The starting design is a small helical binder, modelled against a GCN5-related N-acetyltransferase from Ilyobacter.

The target sequence is: MIVRLGKIEDVEGIKNLYKNAAYEGSGLPILKNEITREYVEGFVKKAIDSGIIVVAEVEGKIIGELHGCRENFYLFDHVISDINIAVLREYRGMGLGKSLFKYFFKKVNKMKDIMRLEVLVRESNPRAIYFYEKVGFIKEGRLRGRIKNFRDELESDIMMGWVKI

The binder starts as: SAPDDERLRAFLKRVAAKSPIVDEDDQNDFIALARELYGGDADREALQRAFKVFADGIAKPGPDLEAVYDRIVRLVREVAAQ

The two are predicted to dock like this:
Amino acid sequence: MIVRLGKIEDVEGIKNLYKNAAYEGSGLPILKNEITREYVEGFVKKAIDSGIIVVAEVEGKIIGELHGCRENFYLFDHVISDINIAVLREYRGMGLGKSLFKYFFKKVNKMKDIMRLEVLVRESNPRAIYFYEKVGFIKEGRLRGRIKNFRDELESDIMMGWVKI
Amino acid sequence: SAPDDERLRAFLKRVAAKSPIVDEDDQNDFIALARELYGGDADREALQRAFKVFADGIAKPGPDLEAVYDRIVRLVREVAAQ
């Protein structure tokens, strides 16, 4: 298993990963039928152009992905937001998420103008909240009713921030 | 040479000891070391493929690490001999 920067040629592999990873309780804020090539290509291009995208692969197969996108407005151009992570179900529990974030942080630390990372995590997902705390994120607020679950019930998100220094 | 093979083998052991999940910086260090030991003109893409074989080999359940190291040393020698 190797972790590397993502590239435009990864779009189809990332799409296949997202379709596998998008199920009830996955934490991904998107339905399978919303995962189109255009959607995936859009965030891949944006992350390559102005953010960071990291993939994990084994034998040519994309098994994990982590990306974030930079804000375009000058007053926010120190912020990477829209951070999403997906890991193939078969590869969960192997430290892959931690390895993706380790490489992601390594690249962020080389970007002198990036000072803040932002994630949103469902309040009902204490494992993910704990994971983000372990990698250095801090809870900053509760966004009431921000997302619907797969049963059309409203759930709240937790805003978590990481600030360099 | 045998001392060069031992140096490459020691590098592979250190990388595998850190984590079963390697990164692109480990791959770049591998390529640089292989070129230092076996020739600066060794094909980069072929060395990248050799490192992917290593990465996949150490990720298997219960890997025979010694056999993986031996295989990679042979692949690098083959690449350098081209």
């Amino acid at each position: 298993m190797i972790v590397r920067l993502g590239k435009i040629e990864d779009v189809e592999g990332i799409k296949n990963l997202y379709k596998n990873a998008a199920y009830e309780g996955s934490g991904l804020p998107i339905l399978k039928n919303e995962i189109t090539r255009e959607y995936v290509e859009g965030f891949v291009k944006k992350a390559i152009d102005s953010g960071i995208i990291v993939v994990a692969e084994v034998e040519g197969k994309i098994i994990g992905e982590l990306h974030g996108c930079r804000e375009n407005f000058y007053l926010f151009d120190h912020v990477i937001s829209d951070i999403n992570i997906a890991v193939l179900r078969e590869y969960r529990g192997m430290g892959l998420g931690k390895s993706l974030f380790k490489y992601f942080f390594k690249k962020v630390n080389k970007m002198k103008d990036i000072m803040r990372l932002e994630v949103l995590v469902r309040e009902s997902n204490p494992r993910a909240i704990y994971f983000y705390e372990k990698v250095g994120f801090i809870k900053e607020g509760r966004l009431r009713g921000r997302i619907k679950n797969f049963r059309d019930e409203l759930e709240s998100d937790i805003m978590m921030g990481w600030v360099k220094i | 040479s045998a001392p060069d093979d031992e140096r490459l083998r020691a590098f592979l052991k250190r990388v595998a000891a850190k984590s079963p999940i390697v990164d692109e910086d480990d791959q770049n260090d591998f390529i640089a070391l292989a070129r230092e030991l076996y020739g600066g003109d060794a094909d980069r893409e072929a060395l990248q493929r050799a490192f992917k074989v290593f990465a996949d080999g150490i990720a298997k359940p219960g890997p025979d690490l010694e056999a993986v190291y031996d295989r990679i040393v042979r692949l690098v020698r083959e690449v350098a001999a081209q």

A binder loop and the start of helix 2, residues 21 to 25, lie along the target's first residues, pairing backbones with target M1 and V3 and reaching the target helix that carries Y103, K106 and K107. Binder helix 3 meets target M1, I2, E57 and E59. All structures and changes in binding here come from computation, not measurement.

Binder V22, in the loop, pairs backbones with target M1 and V3 and rests against I2, while binder A55, in helix 3, pairs with target M1. Judge the V22L/A55G mutant: does predicted binding drop? Yes, it drops sharply. The model finds no dependable placement, and either substitution could be responsible.

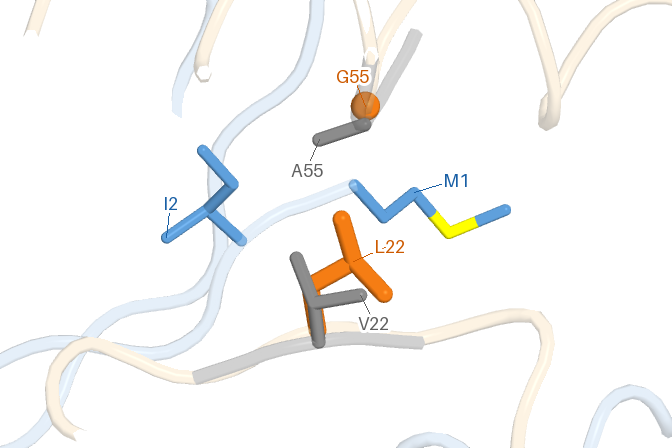
V22L/A55G beside target M1 and I2, with old side chains gray, new ones orange and target residues blue. Only one of the repeated predictions is pictured each time, with dashes for its possible hydrogen bonds; a bond that most other predictions lack is treated as absent in the text.

Binder D23 lies against target V3 and Y103 and forms a salt bridge with K106. Binder Q27 touches target I2, and binder L65, in helix 4, has no lasting contact. Is the interaction likely to be reinforced by D23Y/Q27L/L65D? No, it is predicted to be undermined. The docking becomes uncertain. Removing the charge at 23 or adding one to helix 4 might matter, but the effects cannot be separated.

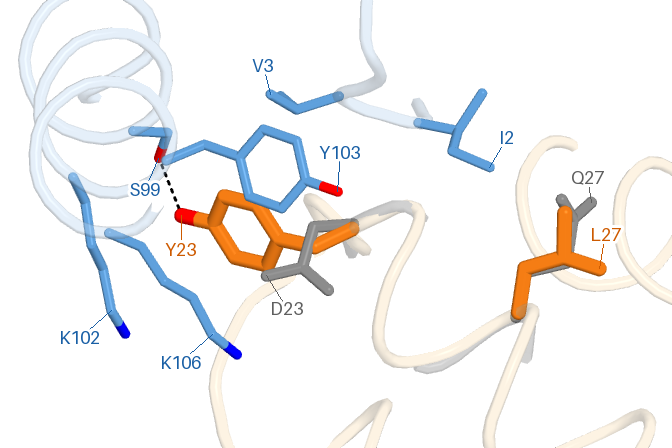
D23Y/Q27L near target I2, V3, Y103 and K106.

Suppose someone swaps in Q27M/A55G, changing the helix 2 glutamine against target I2 and the alanine paired with target M1. Would that be an upgrade? Yes, a predicted upgrade, and this mutant becomes the current lead. Both contacts persist, binder D56 gains a hydrogen bond to the target M1 backbone, and binder K52 comes near the like-charged target R4. Methionine may suit the greasy isoleucine, and glycine may allow a closer approach, though neither is tested alone. With A55G tolerated here, suspicion for the first mutant falls on V22L.

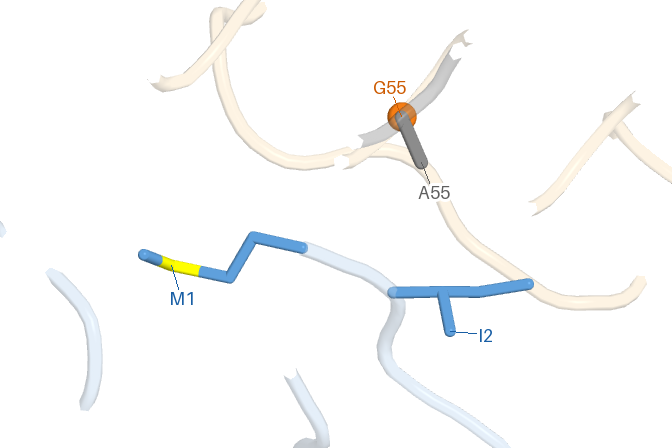
A55G beside target M1 and I2.

Return to binder V22, paired with target M1 and V3 and touching I2. Could you tell me whether V22P tends to improve or spoil binding? In the prediction, it spoils it badly. The bond to target V3 survives, but the M1 bond and I2 contact go, and binder S19 and P20 make new contacts along the target helix. Proline has no backbone NH to donate, which probably breaks the pairing.

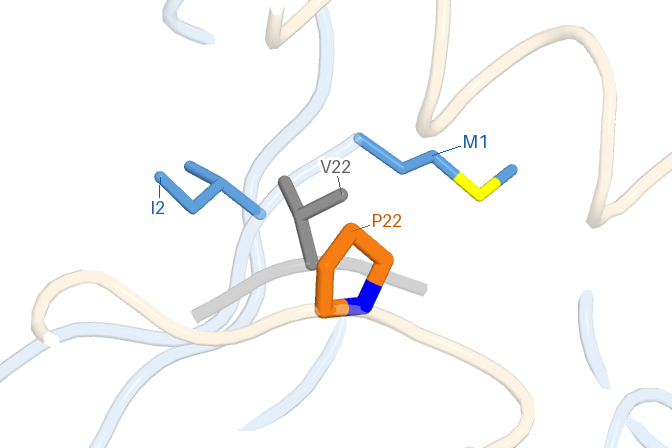
V22P beside target M1 and I2.

Binder D56, in helix 3, hydrogen bonds to the backbones of target M1 and E59 and touches V58 and E59. Judge D56A: does computed binding drop? Yes, steeply, and no reliable complex emerges. Alanine's methyl group cannot make side-chain hydrogen bonds, so the aspartate appears to be an anchor, even beside an acidic target residue.

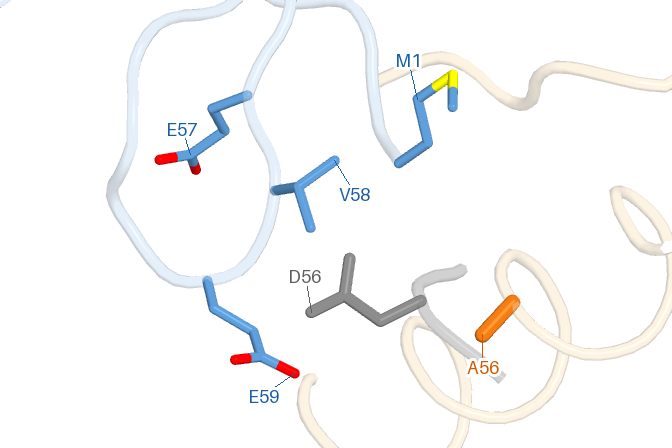
D56A among target M1, E57, V58 and E59.

Binder F51, also in helix 3, leans on target I2. Is the interaction likely to be reinforced by F51W? No, it is likely to be severely undermined. The model cannot settle on a binding mode. Tryptophan's larger ring system may not fit a space shared with binder V22 and M27.

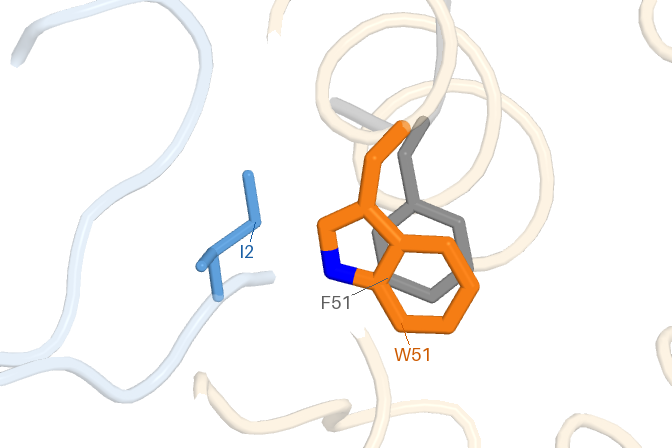
F51W next to target I2.

Binder I21 reaches from the loop to target M1, L96 and S99. Suppose we put in I21T: is that an upgrade? No, a predicted downgrade. Threonine still touches target M1 and S99 but loses L96, suggesting that a shorter, more polar side chain covers this hydrophobic patch less well.

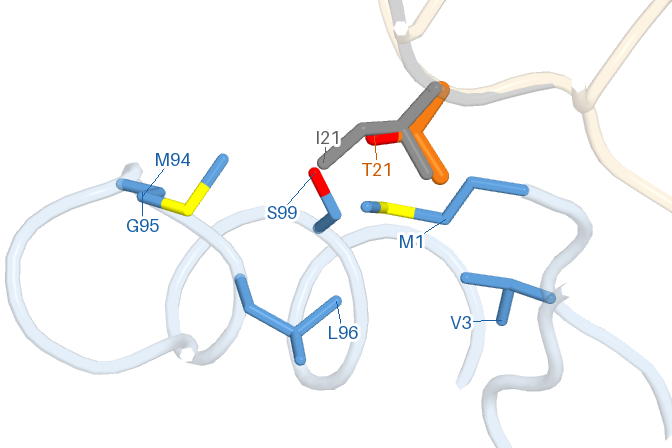
I21T with target M1, L96 and S99.

The current lead has binder M27 against target I2. Would you say M27H improves or spoils binding? It is predicted to spoil it greatly, leaving the binder without a trustworthy placement. A rigid, polar ring probably fits around the isoleucine less readily than a flexible chain such as methionine or glutamine.

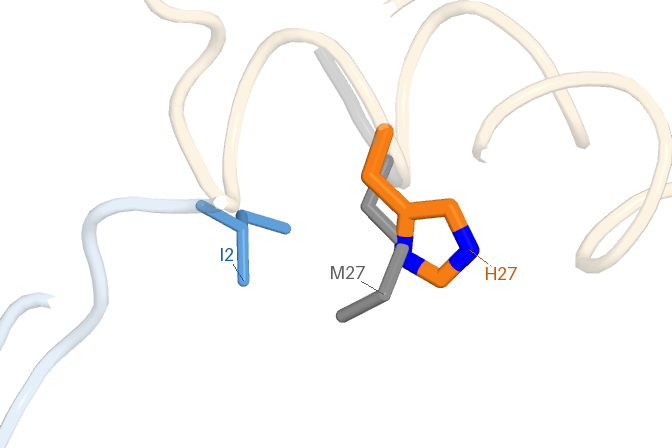
M27H next to target I2.

Binder A59, in helix 3, touches target M1. Judge A59S: does predicted binding drop? No, it climbs, and A59S joins the current lead. Serine keeps the contact and adds a hydrogen bond to the target M1 backbone. The likely benefit is a polar partner supplied with very little extra bulk.

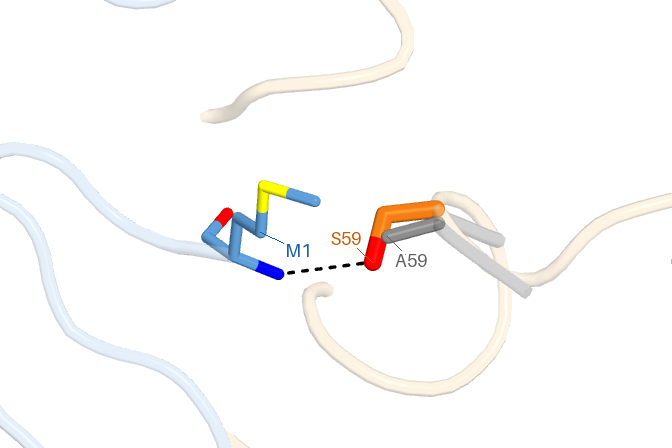
A59S beside target M1.

Stay with binder S59, which touches and hydrogen bonds to target M1. Is the interaction likely to be reinforced by S59E? No, the model has it heavily undermined. Glutamate retains both contacts, but binder V22 loses its backbone bond to target M1, and binder E24 its bond to target L5. The longer, charged side chain seems to shift the binder, and new contacts with target K102 and K106 do not compensate.

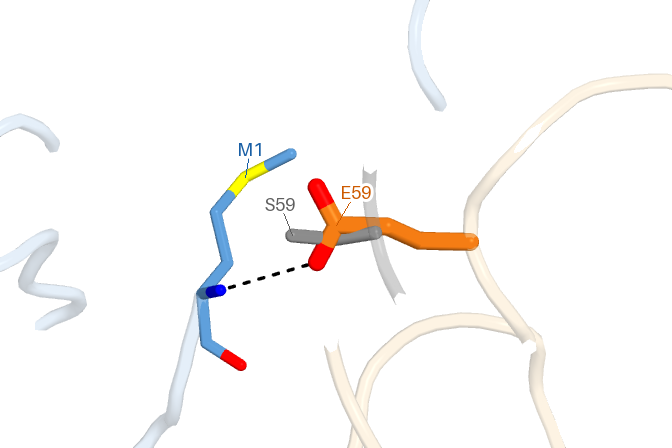
S59E beside target M1.

Binder F11, D26 and V68, in helices 1, 2 and 4, make no sustained contact with the target. Suppose someone swaps in F11Y/D26E/V68I. Would that be an upgrade? Yes, a computed upgrade, and all three are carried into the current lead. The new residues have no steady target contact either, so the interface does not explain the gain. They may stabilize the binder's own fold, but none can be singled out.

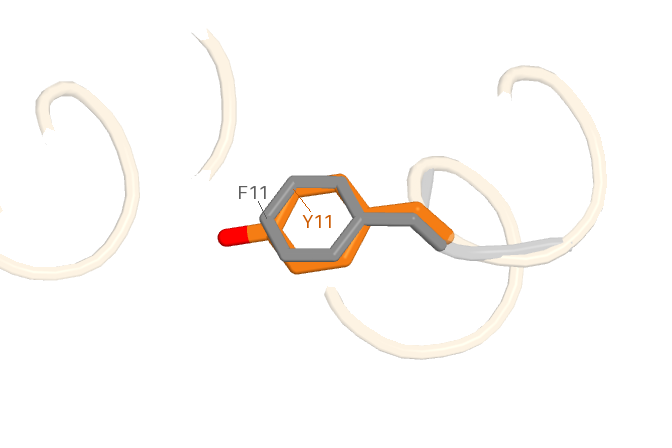
F11Y, with no target residue close enough to be drawn.

Binder E24 pairs backbones with target V3, lies along R4 and hydrogen bonds to the backbone of L5. Does E24A tend to improve or spoil binding? By prediction, it tends to spoil it. Alanine preserves the target V3 pairing and R4 contact but loses the L5 bond, which suggests that glutamate's reach and carboxylate add to what the backbone provides.

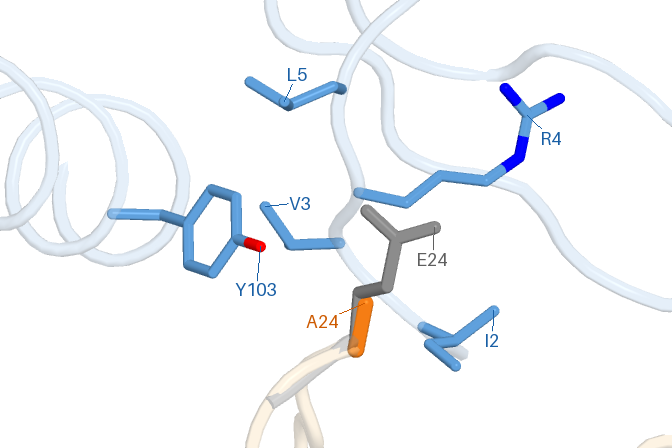
E24A along target V3, R4 and L5.

Binder D25, in helix 2, touches and hydrogen bonds to target Y103 and forms salt bridges with K106 and K107. Binder V22 pairs with target M1 and V3. Judge V22L/D25L: does modelled binding drop? Yes, a long way, with no credible docking. Leucine at 25 cannot balance the lysines' charge, but V22L also appeared in an earlier mutant that lost its placement, so the blame is unresolved.

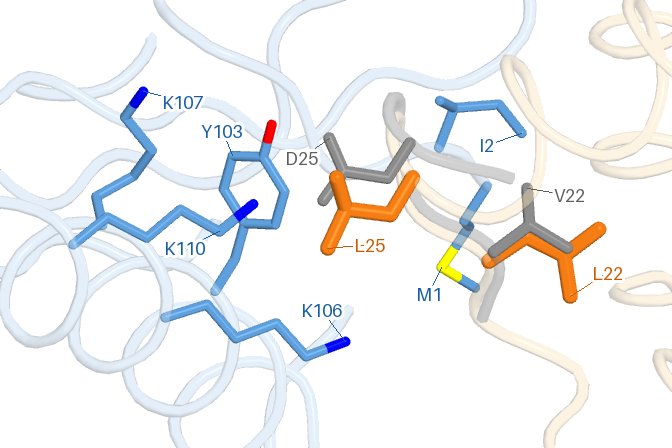
V22L/D25L near target M1, I2, Y103, K106 and K107.

Binder I21 covers target M1, L96 and S99, binder F51 meets target I2, and binder S59 bonds to target M1. Is the interaction likely to be reinforced by I21M/F51Y/S59Y? No, it is predicted to be much weaker. Methionine keeps isoleucine's partners, while binder Y51 only grazes target I2. Binder Y59 touches target M1, Y91 and M94 but lacks the hydrogen bond. Extra bulk at 51 and 59 may be the trouble, as with F51W and S59E, though this combination cannot establish it.

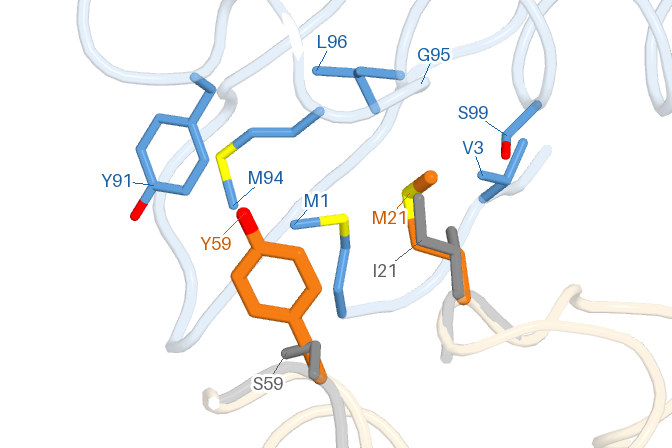
I21M/S59Y near target M1, Y91, M94, L96 and S99.

Binder V22 and E24 run along target M1 through L5, and binder D25 engages target Y103, K106 and K107. Suppose we try V22I/E24D/D25G: is that an upgrade? No, a large predicted downgrade. Isoleucine keeps valine's contacts, although binder F51 parts from target I2. Binder D24 bonds to target Y103 instead of L5, and binder G25 has no stable contact. The missing salt bridges are a plausible cause, entangled with the other changes.

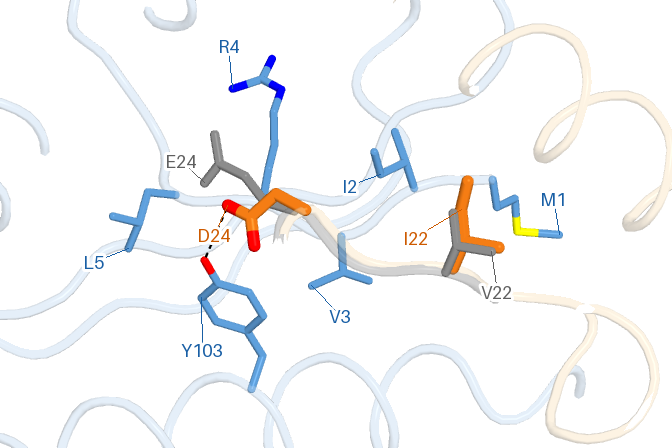
V22I/E24D near target I2, V3, R4, L5 and Y103.

Binder K52, in helix 3, forms a salt bridge with target E57 but also sits near the positive R4. Can you tell me whether K52E improves or spoils binding? It is expected to spoil it. The repulsion from target R4 disappears, but glutamate now faces the negative E57. The salt bridge seems to be worth more than that relief.

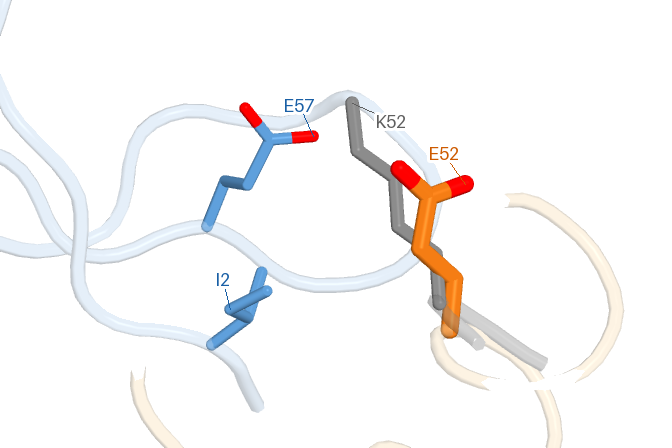
K52E near target I2 and E57.

Binder P20, in the loop, just brushes target M1. Binder E24 follows target V3, R4 and L5, and binder D25 meets target Y103, K106 and K107. Judge P20S/E24R/D25F: does predicted binding drop? Yes, drastically, and the model offers no convincing complex. Removing both acids and adding an arginine probably suits this positive surface poorly, though the proline's loss may also contribute.

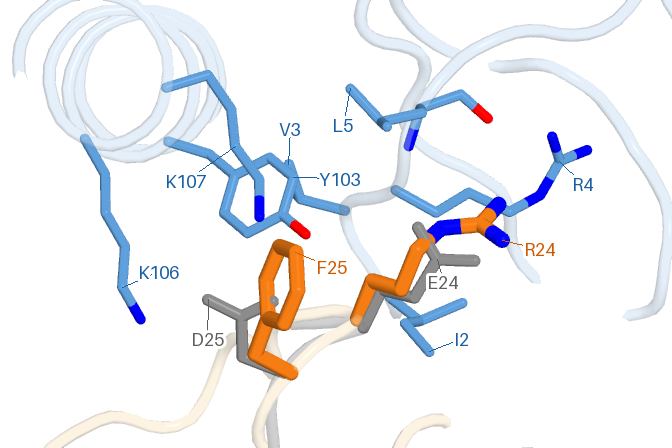
E24R/D25F, laid onto the earlier design's pose, near target R4, Y103, K106 and K107.

Consider binder V22, against target I2, and binder E24, bonded to target L5, both paired with target V3. Is the interaction likely to be reinforced by V22Y/E24S? No, it is likely to be deeply undermined, with the binder's position left unresolved. Tyrosine may crowd target I2, and serine may fall short of L5, but their shares are unknown.

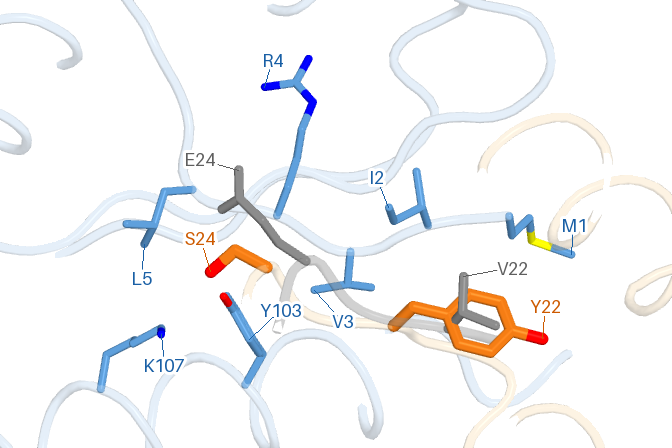
V22Y/E24S, laid onto the earlier design's pose, near target I2, V3, R4 and L5.

The best design overall carries F11Y/D26E/Q27M/A55G/A59S/V68I. It is predicted to bind far better than the start, with a confidently modelled interface.

Its sequence is: SAPDDERLRAYLKRVAAKSPIVDEDEMNDFIALARELYGGDADREALQRAFKVFGDGISKPGPDLEAIYDRIVRLVREVAAQ

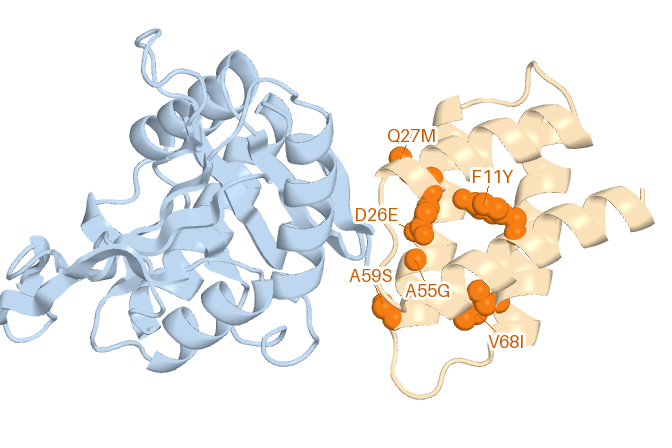
The final complex, with the target pale blue, the binder pale orange and side chains that differ from the start as orange spheres.

So what does this target want? The predictions favor a binder that pairs backbones with its first residues through binder positions 22, 24 and 55. Around target I2 they favor a snug nonpolar set of binder V22, M27 and F51, with binder I21 covering target M1 and L96. At the target M1 backbone they favor hydrogen bonds from binder D56 and a small serine at 59, alongside glycine at 55, whose separate value is untested.

They also favor complementary charges: binder E24 lying along target R4 and reaching L5, and binder K52 opposite target E57. Binder D23 and D25 suit the target's lysines, though that evidence comes only from combined substitutions. The predictions argue against proline at binder position 22, histidine at 27, larger rings at 51, long or bulky residues at 59, a negative charge at 52, and trimming back the side chains at 21, 24 or 56.